Interviewer: Which surface of the target does this nanobody cover?

Designer: A helix, the loop after it and neighbouring strands of a coil containing protein from unclassified Caudoviricetes. All structures and binding effects here are computed, not measured.

Interviewer: The target sequence is: MSKEYTTEFVAGLLIRRQIRNALDCLIFRGEDITYHENRGWIDSTFTLKGNRTIVRAVFNTLQQHFE

The starting nanobody, numbered sequentially rather than by an antibody scheme, is: QWQLVESGGGLVQAGGSLRLSCTASGFDVDSYIMGWYRQTAGNEREWVAFIARDGYIEYADSVKGRFTISRDNAKNTVYLQMNSLKPEDTAVYYCATVRTIGGPYSPRGFYWGQGTPVTVSS

Predicted complex (target, then binder):
Amino acid sequence: MSKEYTTEFVAGLLIRRQIRNALDCLIFRGEDITYHENRGWIDSTFTLKGNRTIVRAVFNTLQQHFE
Amino acid sequence: QWQLVESGGGLVQAGGSLRLSCTASGFDVDSYIMGWYRQTAGNEREWVAFIARDGYIEYADSVKGRFTISRDNAKNTVYLQMNSLKPEDTAVYYCATVRTIGGPYSPRGFYWGQGTPVTVSS
């Protein structure tokens, strides 16, 4: 039985466009993930879904590149 | 109903050029990542190039400098200009997009065209 894992994080106005583009690129290259962006005025909440190992690897990569 | 229709494939000699077109319906090509994959017999599809929503472009290393992706929003069409073609570029080329819809559950969905075959003879 496979389970889909969800994680959420907040990205501010200055970097959310870059995160959006990075996630789109990862998905297009074949990463088995999806995401949703709930855009606010000054930040976005990103919800990232997929296999736990993949989601954690993607999250760590994003954190490393945009910290 | 989302559809992608490719055209422009064919037979070309090595060193030649082809321009592939992908016309979308059901959505705007500047609202989603658009790109190209290719597939040789017996292998998995591999990405070739994409253009992101904001116009950011990337190419696979094997085609960089030879292929150019572009987008014409008025025609709702994405192009792949393929120059300096090599026999290893022989493949079926697929236009693709990904619909990443929000909500508590959104299954990942690639949308594909039917493919346009490209043969590069030596």

What do G35Y and P104T do together?

Designer: The binder's Gly35, in CDR1, grazes target Phe28, and Pro104, in CDR3, grazes target Lys49. Predicted affinity is lower than for the start, our reference. No reliable pose emerges, and the mutations' effects cannot be separated.

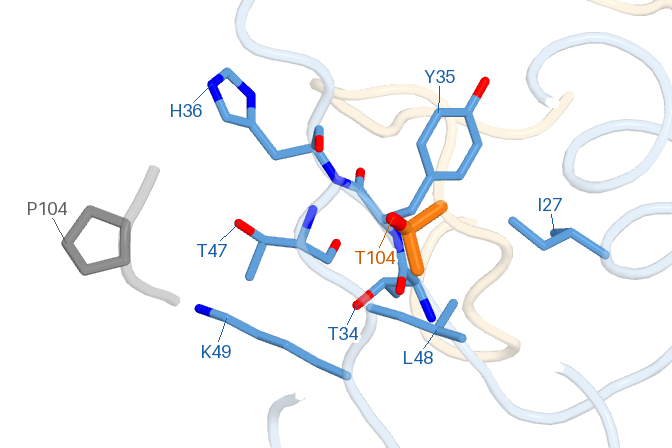
P104T near target Tyr35, His36 and Lys49, with the old side chain gray, the new one orange and target residues blue. The close-ups each come from a single predicted structure, whose polar contacts are dashed; only those that persist from model to model count as bonds in the text.

Interviewer: And G35I alone?

Designer: This replaces the same glycine beside target Phe28, and predicted affinity is lower. The binding geometry is uncertain, but a branched side chain may crowd that ring.

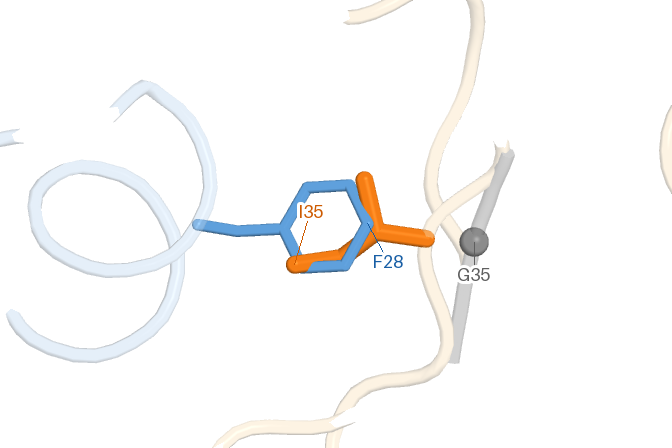
G35I beside target Phe28.

Interviewer: What about G35Y with D54W?

Designer: Besides the glycine, this changes Asp54 in CDR2, which hydrogen-bonds to target Asn21. The candidate has lower predicted affinity and no dependable pose. Crowding or loss of that bond could contribute.

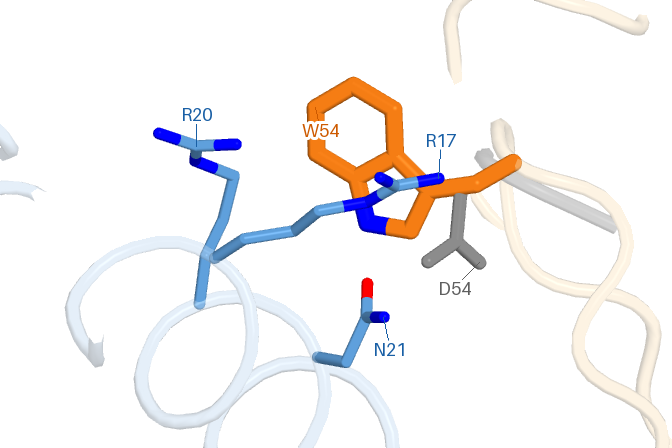
D54W with target Arg17, Arg20 and Asn21.

Interviewer: How does A96W fare?

Designer: Ala96, in CDR3, rests against target Phe28. With tryptophan, predicted affinity is lower and the binder's placement is unclear. The double ring is probably too large.

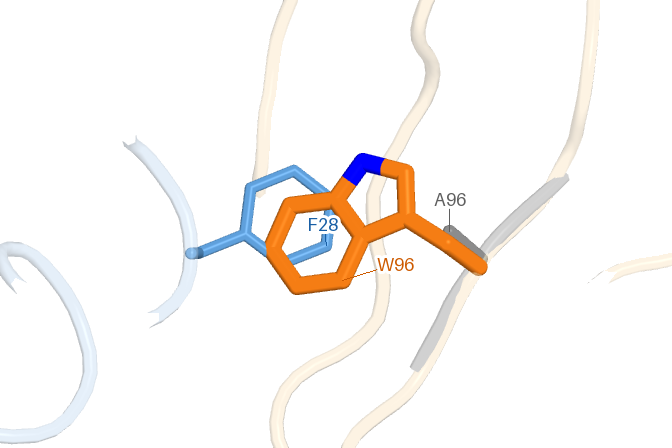
A96W beside target Phe28.

Interviewer: And going smaller, with A96G?

Designer: That removes the methyl group touching target Phe28. Predicted affinity is again lower, with no settled pose. Alanine seems to fill a small space that glycine leaves empty and tryptophan overfills.

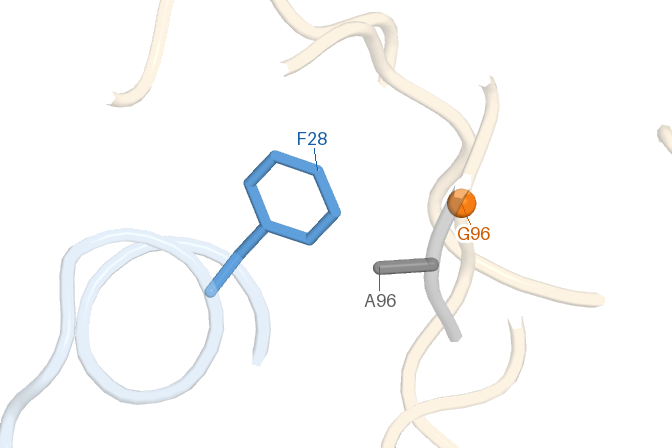
A96G next to target Phe28.

Interviewer: What happens with T100E and P107T?

Designer: Both sit in CDR3, where Thr100 lies against target Tyr35 and Pro107 has no lasting contact. Predicted affinity is much higher, and this candidate becomes the reference. Thr107 now meets Tyr35, while Glu100 has no steady partner. Replacing proline may let the loop rearrange, and the negative charge may suit nearby target arginines, but neither mutation can take sole credit.

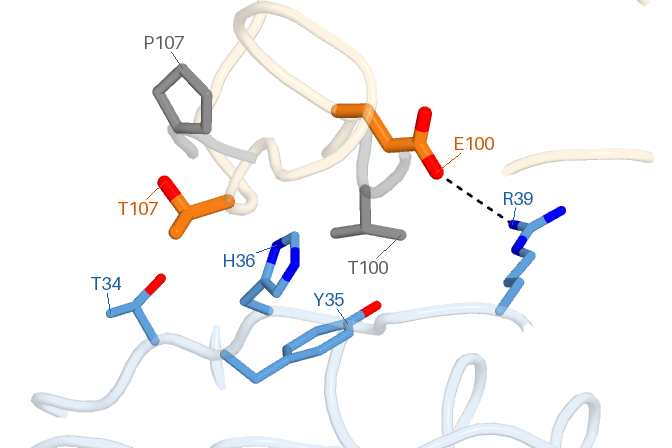
T100E and P107T with target Thr34, Tyr35, His36 and Arg39.

Interviewer: From there, what about E100Q with Y105S?

Designer: Glu100 holds nothing steadily, and Tyr105, also in CDR3, brushes target His36. Predicted affinity comes out lower. Gln100 touches target Tyr35 and hydrogen-bonds to its backbone, and binder Arg108 gains a salt bridge to target Asp32. However, Ser105 has no lasting contact, and the binder's framework Trp47 loses target Phe28. Those losses, or the missing charge, may outweigh the gains.

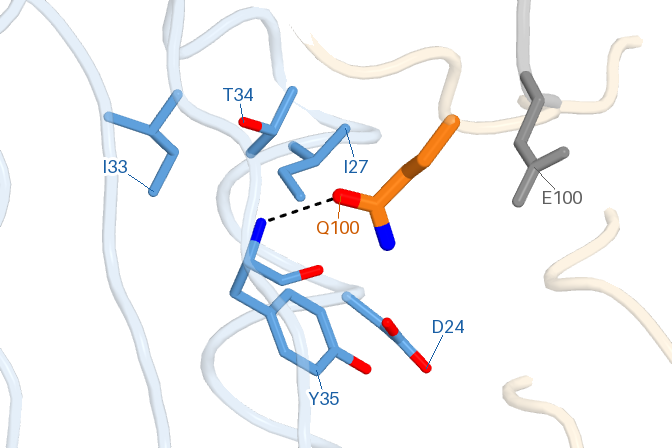
E100Q with target Ile27, Thr34 and Tyr35.

Interviewer: And E100V by itself?

Designer: It replaces that same unpartnered glutamate. Predicted affinity is much lower, with no reliable pose. Direct contacts don't explain this; glutamate may matter through longer-range attraction or loop shape.

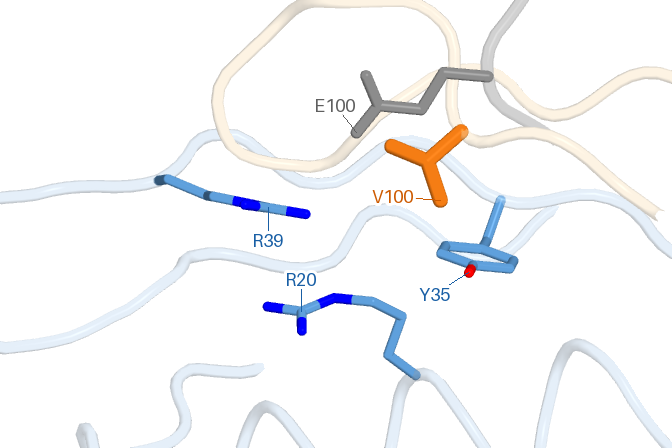
E100V with target Arg20, Tyr35 and Arg39.

Interviewer: What do M34F and A52H give?

Designer: Met34 in CDR1 skims target Phe28, and Ala52 in CDR2 skims target Asn21 and Cys25. The pair gives much lower predicted affinity and an uncertain placement. Either ring might disturb the fit against the helix.

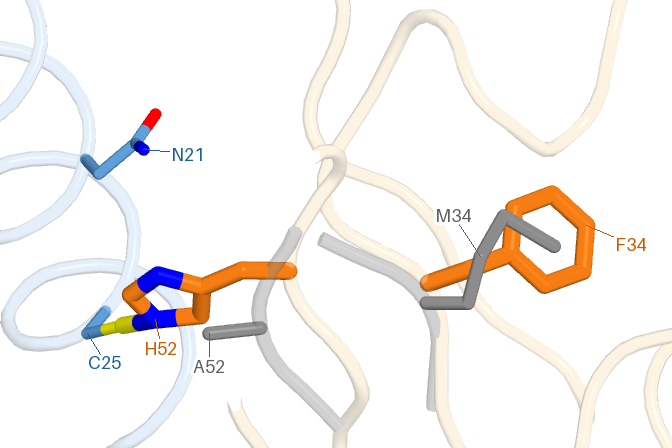
A52H and M34F with target Asn21 and Cys25.

Interviewer: How about E100R with T107A?

Designer: Glu100 lacks a fixed partner, while Thr107 leans on target Tyr35. Predicted affinity is far lower, and no convincing pose appears. Reversing the charge, trimming the threonine, or both could be responsible.

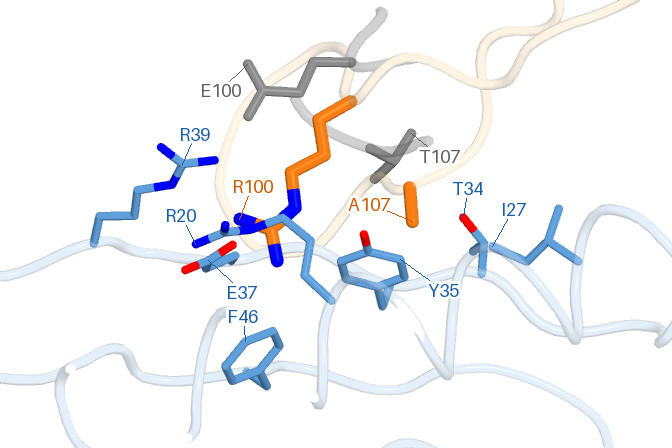
T107A and E100R with target Arg20, Tyr35 and Arg39.

Interviewer: What does F110K do?

Designer: Phe110, in CDR3, lies against target Ile27 and Phe28. Predicted affinity is essentially unchanged, so the reference stays. Lys110 hydrogen-bonds to the Phe28 backbone, and the binder shifts. Its Tyr37 gains a hydrogen bond to the backbone of target Arg29, while its Glu58 loses a salt bridge to that arginine. The gains and losses appear to balance.

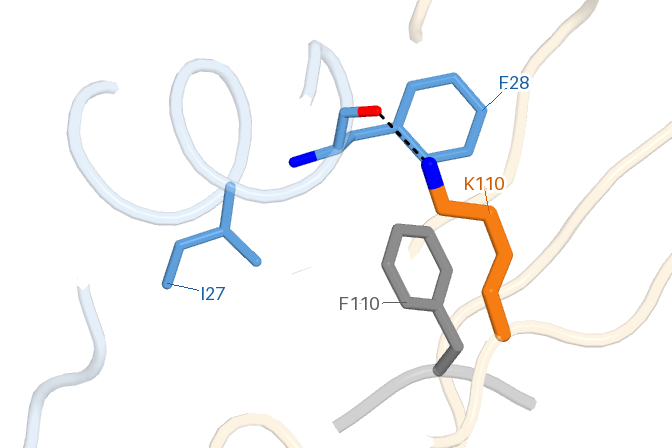
F110K beside target Ile27 and Phe28.

Interviewer: And Y105R?

Designer: The binder's Tyr105 makes only glancing contact with target His36. Arginine there lowers predicted affinity. It finds no steady partner, although binder Asp54 gains a salt bridge to target Arg17. The contacts leave the decline unexplained.

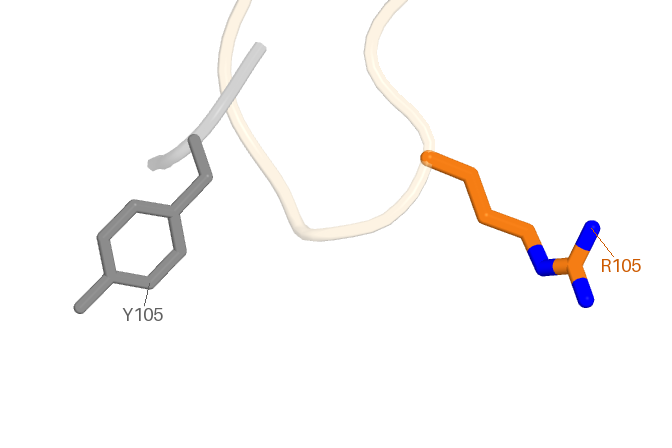
Y105R, with no target residue near enough to draw.

Interviewer: What about I33F together with A96Y?

Designer: Ile33, in CDR1, touches target Asp24, Cys25 and Phe28, and Ala96 also meets Phe28. This candidate's predicted affinity is much lower, and its pose is unresolved. Crowding would agree with A96W, though either mutation could contribute.

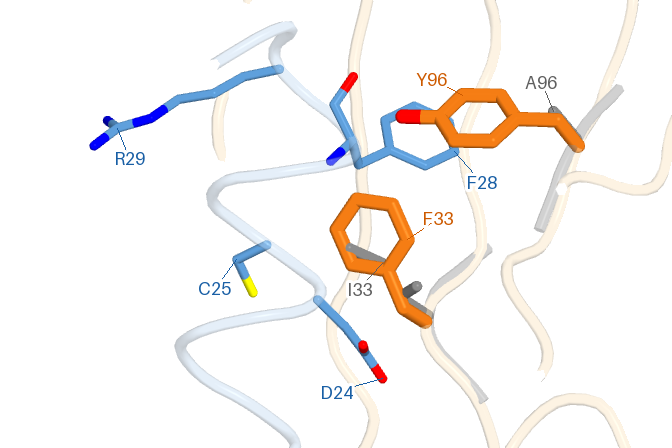
I33F and A96Y with target Asp24, Cys25, Phe28 and Arg29.

Interviewer: How does F110L compare with the reference?

Designer: It replaces the ring spanning target Ile27 and Phe28, and predicted affinity is lower. Leu110 keeps only Phe28, and binder Arg108 also loses Ile27. Leucine perhaps gives up contact without the compensating hydrogen bonds seen with lysine.

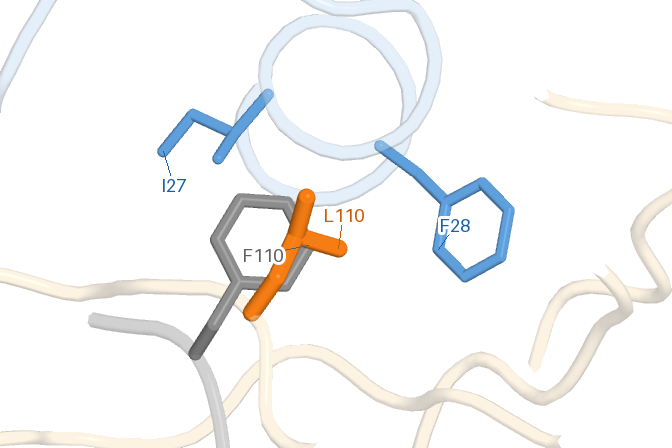
F110L beside target Ile27 and Phe28.

Interviewer: What happens with G35M?

Designer: A flexible side chain replaces the glycine bordering target Phe28. Predicted affinity is far lower, with no trustworthy pose. As with isoleucine, there is probably too little room.

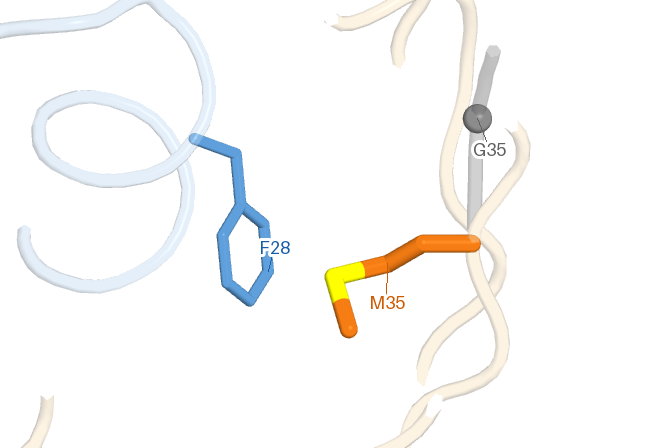
G35M next to target Phe28.

Interviewer: And G35D with E58Q?

Designer: Gly35 borders target Phe28, and Glu58, in CDR2, forms the salt bridge with target Arg29. Together they give much lower predicted affinity and no clear placement. A carboxylate beside the ring is plausibly costly, and neutralising Glu58 may add to that.

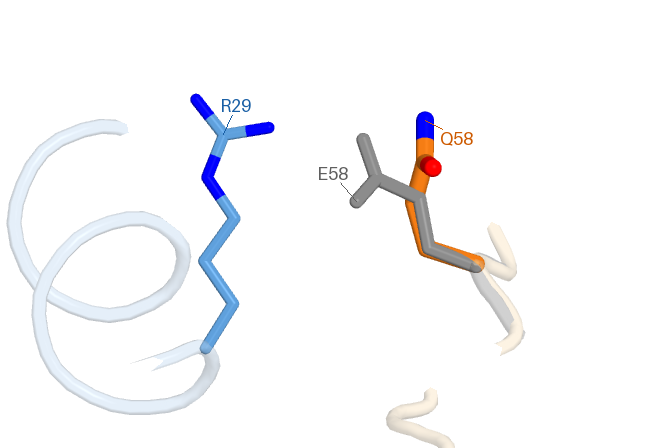
E58Q beside target Arg29.

Interviewer: What does R53K do?

Designer: In the reference, Arg53 of CDR2 touches target Asn21 and sits near the similarly charged target Arg20. Predicted affinity is higher with lysine, making this the new reference. Lys53 still touches Asn21 and lies near both Arg17 and Arg20 of the target, so the contacts offer no clear reason for the gain.

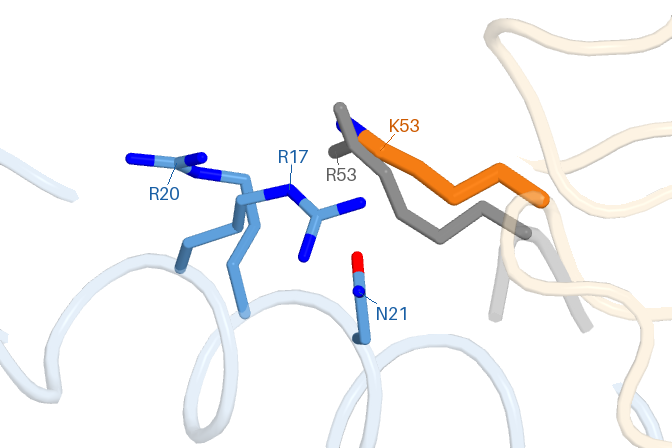
R53K with target Arg17, Arg20 and Asn21.

Interviewer: And P104Y?

Designer: Pro104 has no persistent target contact in this reference. Tyrosine brings higher predicted affinity and is carried forward. It lies across target Thr34, Tyr35, His36 and Lys49. The binder also shifts: its Phe50 reaches target Asp24, its Asp54 forms a salt bridge with target Arg17, and its Lys53 moves away from target Arg20. Meanwhile, its Ile33 loses target Cys25 and its Glu58 loses the bridge to Arg29. The broad contact between ring and strands probably helps outweigh those losses.

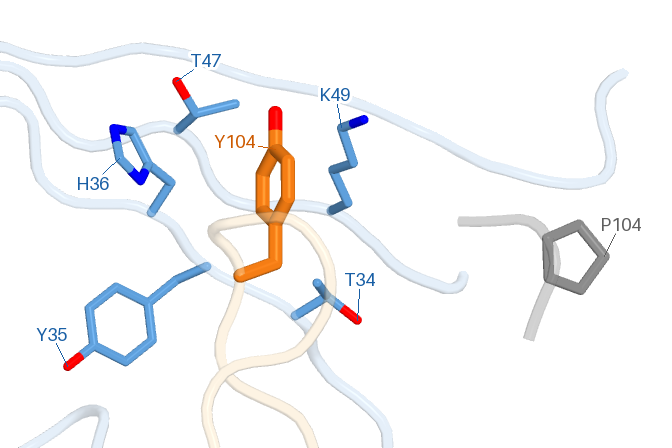
P104Y with target Thr34, Tyr35, His36, Thr47 and Lys49.

Interviewer: Which candidate is best overall?

Designer: That one, carrying R53K, T100E, P104Y and P107T. Its predicted affinity is much higher than the start's, and its interface is modelled with confidence.

Its sequence is: QWQLVESGGGLVQAGGSLRLSCTASGFDVDSYIMGWYRQTAGNEREWVAFIAKDGYIEYADSVKGRFTISRDNAKNTVYLQMNSLKPEDTAVYYCATVREIGGYYSTRGFYWGQGTPVTVSS

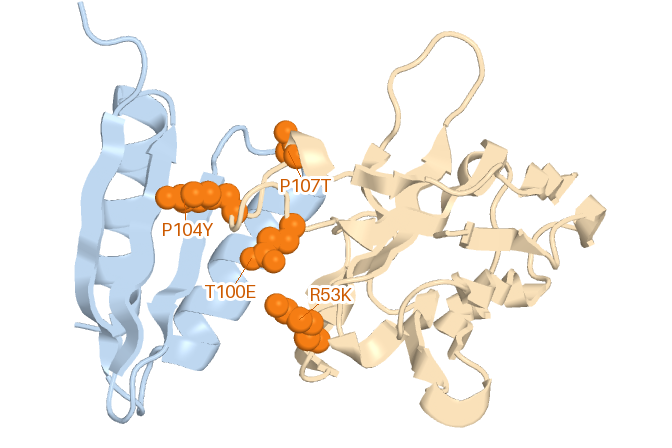
The whole final complex, with the target pale blue, the binder pale orange and side chains that differ from the start as orange spheres.

Interviewer: So what does this target want from a binder?

Designer: The predictions favor a snug hydrophobic pocket around target Phe28, lined by binder Ile33, Tyr37, Trp47, Phe50, Ala96 and Phe110, with Tyr37 also hydrogen-bonding to its backbone. Binder position 35 does best as glycine and 96 as alanine, while 110 accepts lysine better than leucine.

Along the target's strands, they favor an aromatic residue at binder position 104 and keeping Tyr105, whose backbone pairs with target Tyr35 in the final complex. Binder Glu100 and Thr107 are favored together, with the threonine ending up against target Ile27 and Gly30. At the helix, the binder's acidic Asp54 meets target Arg17 and Asn21, and lysine is preferred to arginine at 53.

The predictions argue against adding bulk around target Phe28, and against replacing binder Glu100 just because it lacks a direct contact.